Substitutions in an antibody Fv modelled against ribonuclease VapC

The target is ribonuclease VapC, the toxin component of a prokaryotic toxin-antitoxin system. The site is a patch of helices and loops where aromatic and aliphatic side chains lie among acidic ones.

Target sequence: MKVLDANFLIDYLNGEPAVERYYEANDGDREVWIAPAPAYAEALVGVGNLPDASVDDAIGALAWTEVYAVDEAVSEEAGYVADEVGAEGPFLDGVDATVAAVGRELDSPVVSADGDLTHDETRKVVEVENYRSPDPKR

Starting Fv: VH: QVQLQESGAGLVKPSETLSLTCGVAGGAMKFFYDSWIRQPPGKGLEWIGEIEASGSTNYNPSLKSRVTISVDTSKSQFSLKLSSVTAADTAVYYCARGSWGVLSPKNFAYWGQGTLVTVSS VL: DIQMTQSPSILSASVGDRVTITCRASQSISSWLAWYQQKPGKAPTLVIYDATKLQSGVPSRFSGTESGTEFTLTISSLQPDDFATYYCQQGLSTDWTFGQGTKLEIK

In silico complex, binder last:
């Protein structure tokens, strides 16, 4: 499984070549692509705030992802992840911390180019792959 | 390095169906919109229609009743069928790969070399 | 649908000239305009996208501008390789309309 952050979803909607390269390099047709509901919502809100963009088109374009609902247990885990990272690393915001919590619950890499999610301290608590890096696991 | 190549019969009789295939190499077949675009001799470009990997299509309203575009992702191929052709359908036919981001404006960065199809008795 | 009107239909110029080709949209298309170059017997090639952005591998003498519904392609110092037909294309509507073309000829 791969757990997608909001910026990955936005980059996909914008046709960013790094998304395609990462998908192809990771056996994308056989992989399960998880979009945590908060990341999915953030991407769609970004589309809705654009004057000439269609939210319906963005929903259709993201239909290849599996939207993952966030329950009480994952919400609590986001707090623990943020506490563990924030000891020596960045302060994760609510969406980033929740995405990391989903990655940890599913024992699956978070796919992100975000500076806070790709930070060395974050990588100590959840597996992270940077789709914009030539070596995603670093 | 997407490469596209058109193939099919270069001569079609009036009232019959024009049929072309586009082979695609070097690109993903999952997240793209591929198009057929034609150019009558000495004239401008006309977009015919597009297809995405799901099989979803969108056609030029002026041609929609006669156009069918299909995709075979296992062969990395797209096809065009244009029914009930007349001399007005004589053109160079191109396949092209358009920009795939739904928030990005449509443009066509990759084109086949084109194939002339003549409609004649 | 959105109509794209190019002017002039034919432009005669010499090597080294600065040339400008104009495209007008029948309605607002924001910055969603592309320019293509086509040489005889060849497929079109993308030159400018998003009205002003240069496609990879295209010489910096090519530039695009926009003002309202009017778009321009400018070649700052015409080279022999630049004599071709140029098309604009709107990327807003699902029917992806092209302009009628401008033939740039050697004077």
């Amino acid at each position: 499984m791969k757990v997608l952050d909001a910026n990955f979803l936005i980059d996909y909607l914008n046709g960013e070549p790094a998304v395609e390269r990462y998908y192809e390099a990771n056996d994308g047709d056989r992989e399960v692509w998880i979009a945590p509901a908060p990341a999915y919502a953030e991407a769609l809100v970004g589309v809705g705030n654009l004057p000439d963009a269609s939210v319906d088109d963005a929903i259709g374009a993201l239909a290849w992802t599996e939207v993952y609902a966030v329950d009480e247990a994952v919400s609590e885990e986001a707090g623990y992840v943020a506490d563990e990272v924030g000891a020596e690393g960045p302060f994760l915001d609510g969406v980033d911390a929740t995405v990391a919590a989903v990655g940890r619950e599913l024992d699956s890499p978070v796919v992100s180019a975000d500076g806070d999610l790709t930070h060395d301290e974050t990588r100590k608590v959840v597996e992270v792959e940077n789709y914009r890096s030539p070596d995603p696991k670093r | 390095q997407v490469q596209l190549q058109e193939s099919g019969a270069g001569l079609v009789k009036p009232s019959e169906t024009l049929s072309l295939t586009c082979g695609v190499a070097g690109g993903a077949m999952k997240f793209f919109y591929d198009s057929w675009i034609r150019q009558p001799p000495g004239k401008g470009l006309e977009w015919i229609g597009e297809i995405e990997a799901s099989g979803s299509t969108n056609y030029n309203p002026s041609l929609k009743s006669r156009v069918t575009i299909s995709v075979d992702t296992s062969k990395s191929q797209f096809s065009l069928k244009l029914s009930s052709v007349t001399a007005a359908d004589t053109a160079v036919y191109y396949c092209a790969r358009g920009s795939w981001g739904v928030l990005s404006p449509k443009n066509f960065a990759y084109w086949g070399q084109g194939t002339l199809v003549t409609v004649s008795s | 649908d959105i109509q794209m009107t190019q002017s002039p239909s034919i432009l005669s110029a010499s090597v080294g000239d600065r040339v400008t080709i104009t495209c007008r949209a029948s309605q607002s298309i924001s910055s969603w305009l592309a320019w293509y170059q086509q040489k005889p017997g060849k497929a079109p090639t993308l030159v400018i996208y998003d009205a002003t952005k240069l496609q990879s591998g295209v010489p910096s003498r090519f530039s695009g501008t926009e003002s309202g519904t009017e778009f321009t392609l400018t070649i700052s110092s015409l080279q022999p390789d630049d004599f071709a037909t140029y098309y604009c294309q709107q990327g807003l509507s699902t029917d992806w309309t092209f302009g009628q073309g401008t033939k740039l000829e050697i004077k």

All structures and binding effects described here are computed predictions, not experimental measurements. Numbering is sequential along each chain. HC and LC denote the antibody's heavy and light chains, and residues without a chain label belong to the target.

Step 1 substitutes L to P at HC position 103 in CDR-H3, where leucine rests against target L13, N14 and V47 and forms a backbone-to-backbone hydrogen bond with L13. The change is predicted to be very harmful. No reliable binding pose emerges, plausibly because proline lacks an amide hydrogen and constrains the backbone just where it pairs with the target.

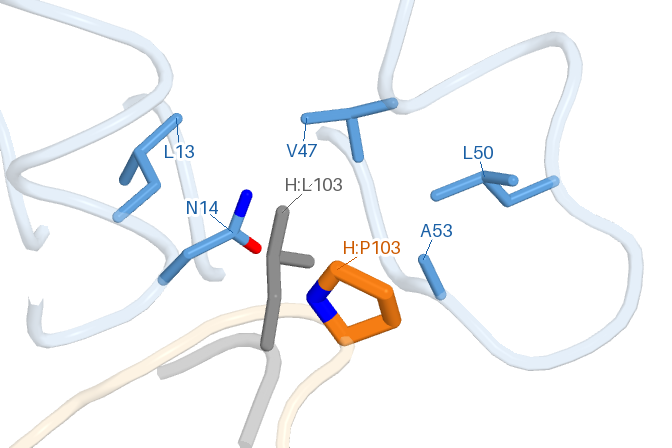
L to P at HC position 103 (old side chain gray, new orange) is shown with target L13, N14 and V47 (blue). In every panel, a dashed line is a polar contact in that particular model; only those that persist from model to model count as bonds in the text.

Step 2 changes F to I at HC position 31 in CDR-H1, where phenylalanine lies against the aromatic cluster of Y12, Y23 and W64. Predicted binding is improved, and this becomes the best design so far. Isoleucine keeps all three partners and adds a hydrogen bond from its backbone to Y12. The backbones of HC A28 and HC M29 now bond to E24 and D29, respectively, and HC A28 replaces HC K30 against Y23, although HC V102 loses its packing with L13 and D57. The smaller side chain may let CDR-H1 settle closer.

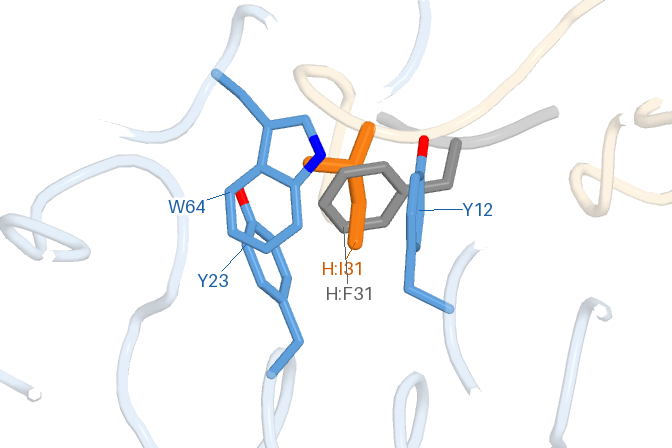
F to I at HC position 31 is shown with target Y12, Y23 and W64.

Step 3 substitutes W to F at HC position 100 in CDR-H3, where tryptophan contacts Y12, G15 and E20. The substitution is predicted to be harmless but brings no gain and is not kept. Phenylalanine reaches the same residues, suggesting that one ring covers this surface adequately.

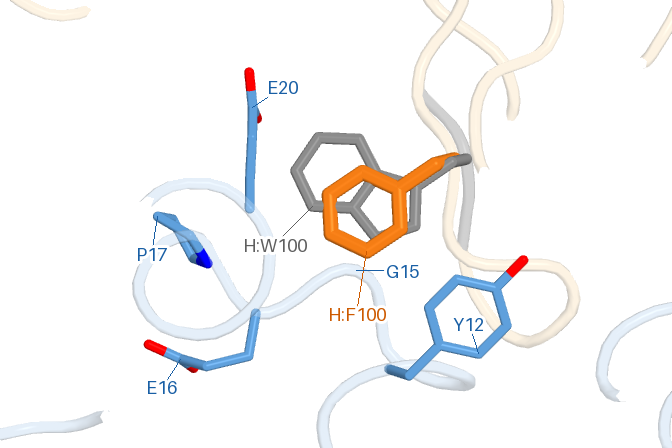
W to F at HC position 100 is shown with target Y12, G15 and E20.

Step 4 combines W to Q at HC position 100 with L to Y at HC position 103, replacing the ring on Y12, G15 and E20 and the leucine on L13, N14 and V47. Predicted binding is reduced. Glutamine bonds to the E16 backbone but leaves E20. Tyrosine keeps the L13 backbone bond and V47 contact and reaches A53 and the target S54 backbone, but stops packing against L13 and N14. The new hydrogen bonds may not repay the lost packing, though neither substitution can be blamed alone.

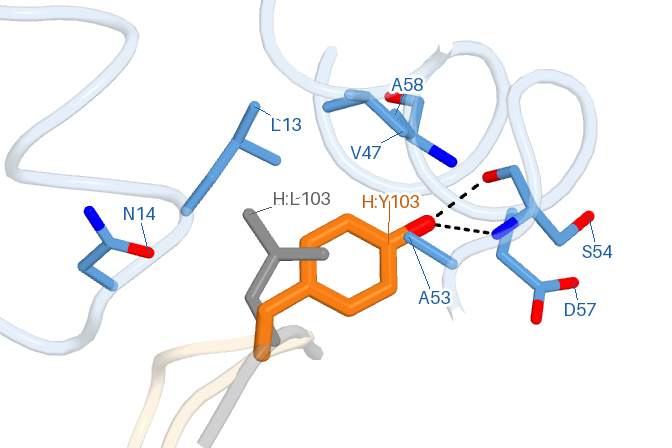
L to Y at HC position 103 is shown with target L13, V47, A53 and S54.

Step 5 pairs A to E at HC position 28 with F to N at HC position 32, both in CDR-H1. The alanine touches Y23 and bonds to E24 through its backbone, while the phenylalanine leans on E20. The pair is predicted to impair binding. Glutamate gains contacts, including a bond to the D29 backbone, but sits near the negative charges of D27 and D29, and asparagine only grazes E20. Repulsion, lost ring packing or both may be responsible.

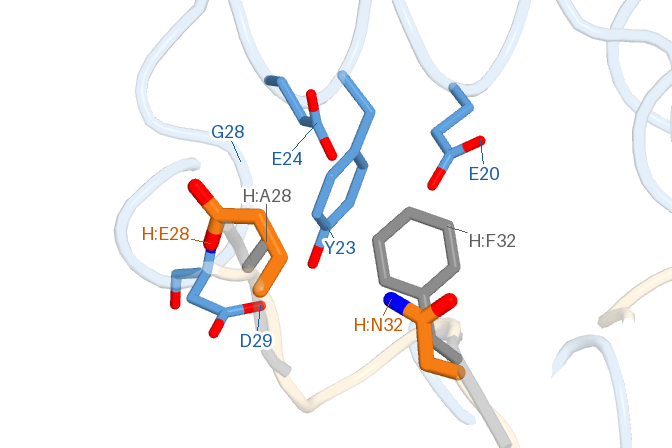
A to E at HC position 28 and F to N at HC position 32 are shown with target E20, Y23, E24 and D29.

Step 6 changes A to S at HC position 28, again replacing the alanine beside Y23 and E24. Predicted binding is essentially unchanged, so alanine stays. Serine preserves both contacts and adds a hydrogen bond to E24, which perhaps only offsets the bonds that both groups would make with water.

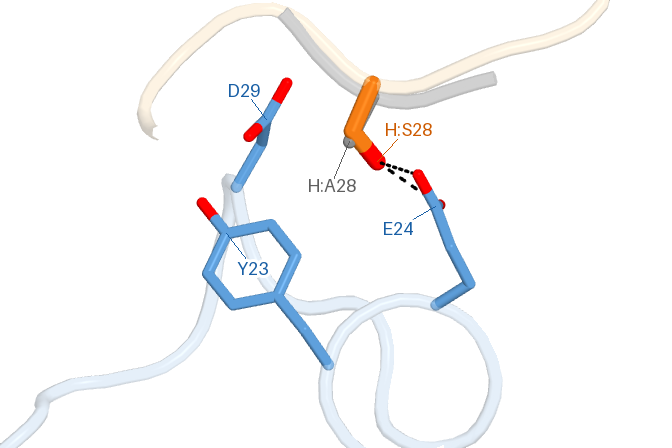
A to S at HC position 28 is shown with target Y23, E24 and D29.

Step 7 substitutes I to Y at HC position 31, where isoleucine nestles among Y12, Y23 and W64. Predicted binding is sharply reduced. The complex can no longer be modelled with confidence, but since phenylalanine already fares worse than isoleucine, a ring extended by a hydroxyl may be too long or too polar.

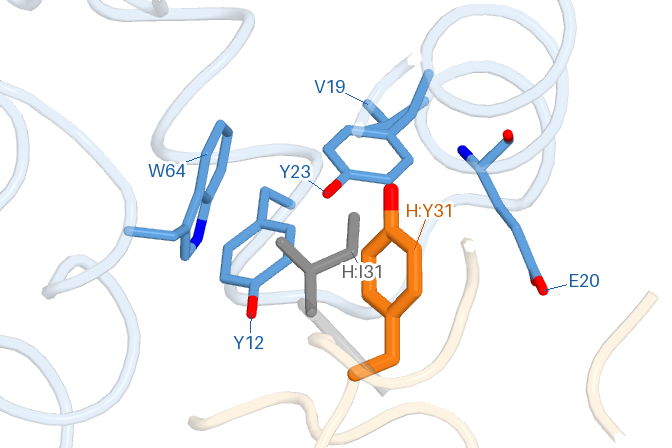
I to Y at HC position 31 is shown with target Y12, Y23 and W64.

Step 8 changes W to Y at HC position 100, over Y12, G15 and E20. This is predicted to be harmless, without benefit, and tryptophan remains. Tyrosine keeps that packing and adds hydrogen bonds to the G15 and E16 backbones, so extra polar contacts appear to count for little here.

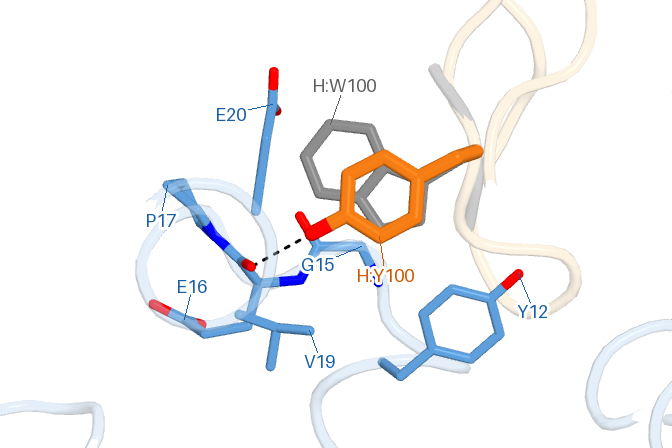
W to Y at HC position 100 is shown with target Y12, G15, E16 and E20.

Step 9 combines M to Y at HC position 29, whose backbone bonds to D29, with F to W at HC position 32, whose ring meets E20. Together they are predicted to impair binding severely. There is no dependable pose to inspect. The larger rings may crowd or reshape CDR-H1, but their effects cannot be separated.

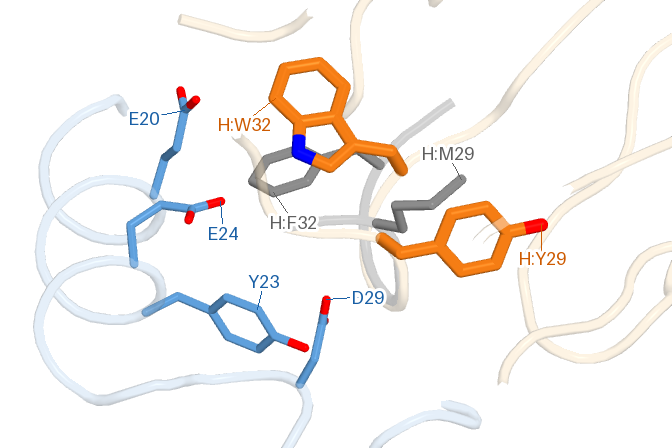
M to Y at HC position 29 and F to W at HC position 32 are shown with target E20, E24 and D29.

Step 10 substitutes S to R at HC position 104 in CDR-H3, where serine hydrogen bonds to the N14 backbone. The change is predicted to be harmful. Arginine lies against N14 without making that bond, suggesting that a well-placed hydroxyl is worth more here than positive charge, despite the acidic site.

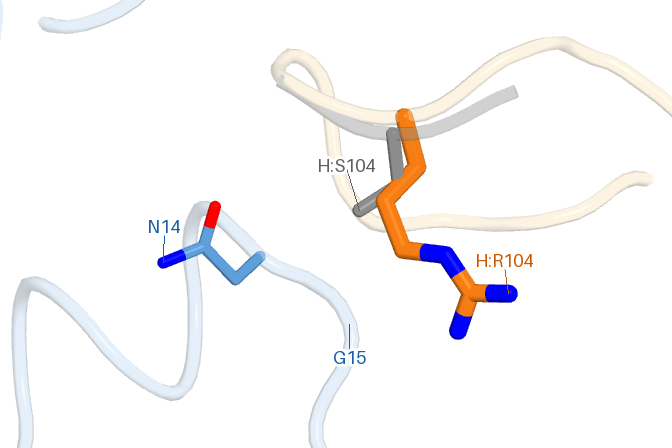
S to R at HC position 104 is shown with target N14 and G15.

Step 11 pairs I to L at HC position 31, among Y12, Y23 and W64, with G to K at HC position 101 in CDR-H3, where glycine skims Y12 through G15. Predicted binding is greatly reduced. No trustworthy pose results. Lysine may lack room and leucine may fit poorly, but this step cannot distinguish the two.

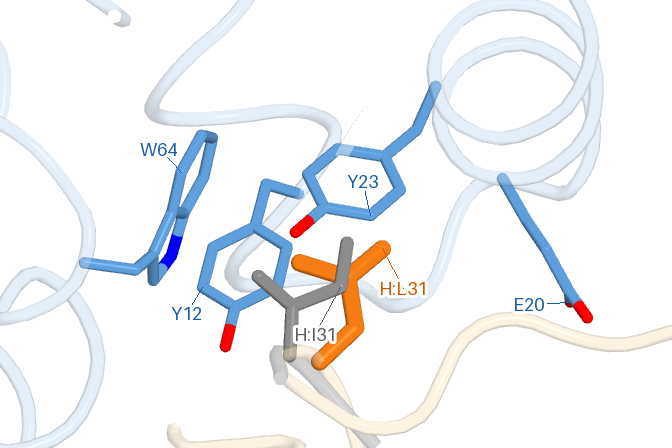
I to L at HC position 31 is shown with target Y12, E20, Y23 and W64.

Step 12 changes L to I at HC position 103, exchanging the leucine on L13, N14 and V47 for its isomer. This is predicted to be very harmful. Isoleucine retains the packing and the backbone bond and also reaches L50 and A53, so the contacts do not explain the loss. Branching nearer the backbone could strain the loop.

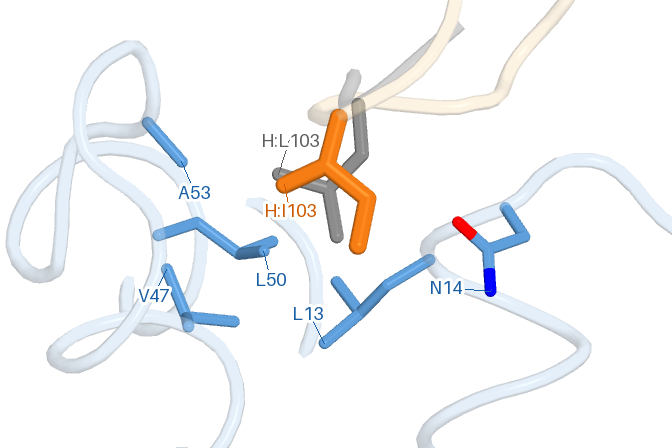
L to I at HC position 103 is shown with target L13, N14, V47, L50 and A53.

Step 13 substitutes F to Y at HC position 32, where the ring rests on E20. The substitution is predicted to be helpful and joins HC I31 in the best design so far. Tyrosine keeps the packing and hydrogen bonds to E20 and E24. It probably suits this acidic helix by offering the carboxylates a donor without giving up the ring.

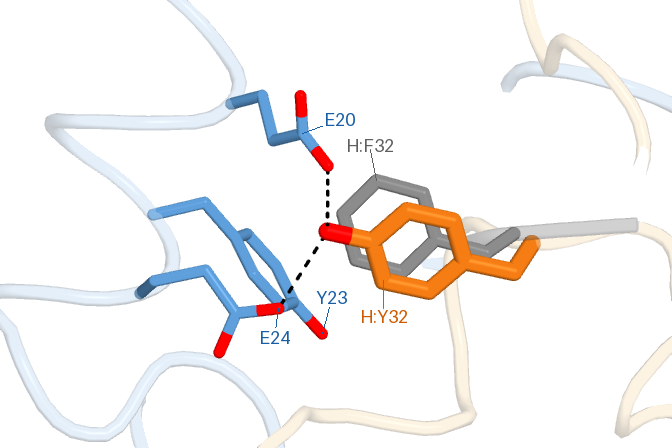
F to Y at HC position 32 is shown with target E20, Y23 and E24.

Step 14 changes L to A at HC position 103, shortening the side chain that meets L13, N14 and V47. Predicted binding is reduced. Alanine only brushes L13, N14 and L50, and its backbone no longer bonds to L13. The leucine side chain may therefore both bury nonpolar surface and hold the backbone in place.

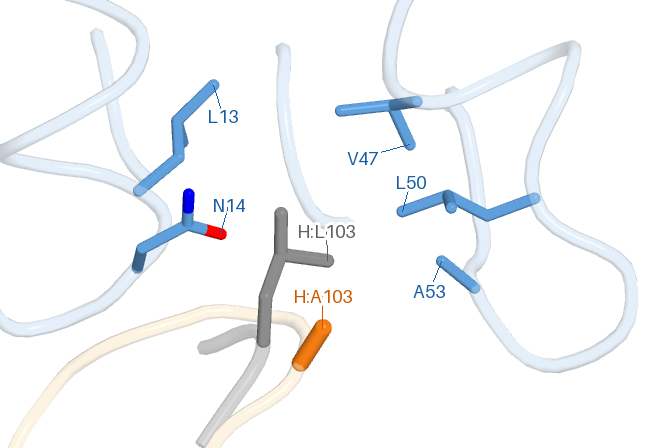
L to A at HC position 103 is shown with target L13, N14, V47 and L50.

Step 15 substitutes I to L at HC position 31 alone, where isoleucine contacts Y12, Y23 and W64 and bonds to Y12 through its backbone. It is predicted to impair binding strongly. Leucine touches the same three rings but loses the hydrogen bond. Since phenylalanine also lacks that bond, isoleucine's particular shape may be what positions the backbone.

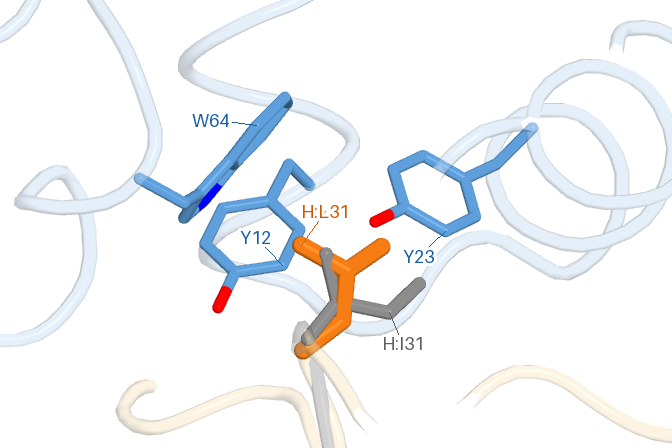
I to L at HC position 31 is shown with target Y12, Y23 and W64.

Step 16 combines E to Q at HC position 52 in CDR-H2, where glutamate scarcely reaches G60, with W to F at HC position 100, where tryptophan now covers Y12, G15, E16 and E20. Predicted binding is greatly improved, and both substitutions are carried forward. Glutamine hydrogen bonds to Y12 and the A61 backbone and packs against A61, as HC Y33 now does too. Phenylalanine keeps all the tryptophan contacts except E16. Because it was neutral in step 3, albeit in an earlier design, glutamine is the likelier source of the gain. Its amide can donate a hydrogen bond to a backbone carbonyl, which glutamate cannot, and brings no negative charge to the acidic site.

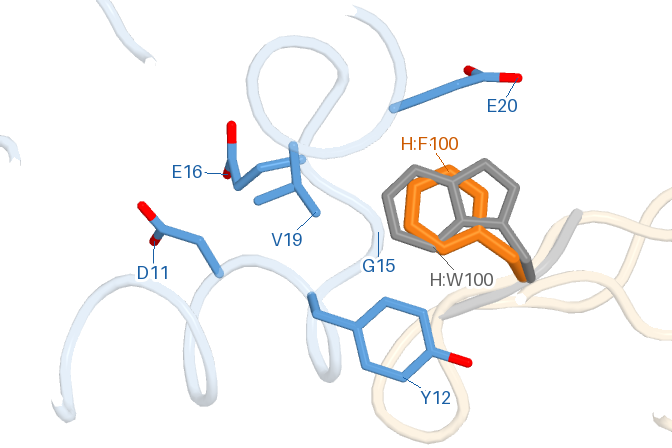
W to F at HC position 100 is shown with target Y12, G15, E16 and E20.

Step 17 changes S to V at HC position 54 in CDR-H2, where serine touches A63. Predicted binding is about the same, and serine is retained. Valine reaches W64 as well as A63, but HC Y33 loses contact with A61, and the two effects may cancel.

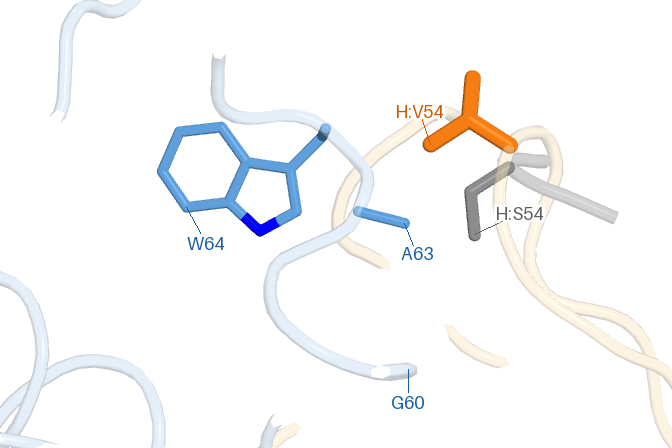
S to V at HC position 54 is shown with target G60, A63 and W64.

The best design overall is that of step 16, which carries HC I31, HC Y32, HC Q52 and HC F100 with an unaltered LC. Its interface is modelled with confidence, and its predicted binding is far better than that of the start.

Final Fv: VH: QVQLQESGAGLVKPSETLSLTCGVAGGAMKIYYDSWIRQPPGKGLEWIGEIQASGSTNYNPSLKSRVTISVDTSKSQFSLKLSSVTAADTAVYYCARGSFGVLSPKNFAYWGQGTLVTVSS VL: DIQMTQSPSILSASVGDRVTITCRASQSISSWLAWYQQKPGKAPTLVIYDATKLQSGVPSRFSGTESGTEFTLTISSLQPDDFATYYCQQGLSTDWTFGQGTKLEIK

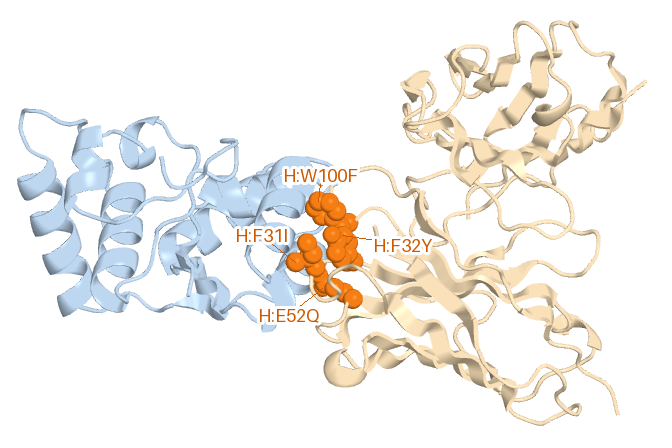
The final complex is shown with the target pale blue, the Fv pale orange and side chains that differ from the start as orange spheres.

The predictions favor an interface carried by the three HC loops. Its nonpolar anchors are isoleucine at HC position 31, against Y12, Y23 and W64, and leucine at HC position 103, against L13, N14 and V47, each combining packing with a backbone hydrogen bond. Around them, neutral hydrogen bond donors are favored: tyrosine at HC position 32 for E20 and E24, serine at HC position 104 for the N14 backbone and probably glutamine at HC position 52 for Y12 and A61. HC position 100 accepts W, F or Y, while HC positions 28 and 54 tolerate the small residues tried. The predictions argue against replacing either anchor, even with its isomer, and against arginine at HC position 104. Less certainly, because the evidence comes from paired substitutions, they disfavor acidic residues at HC positions 28 and 52, bulkier rings at HC positions 29 and 32, and loss of the ring at HC position 32 or 100.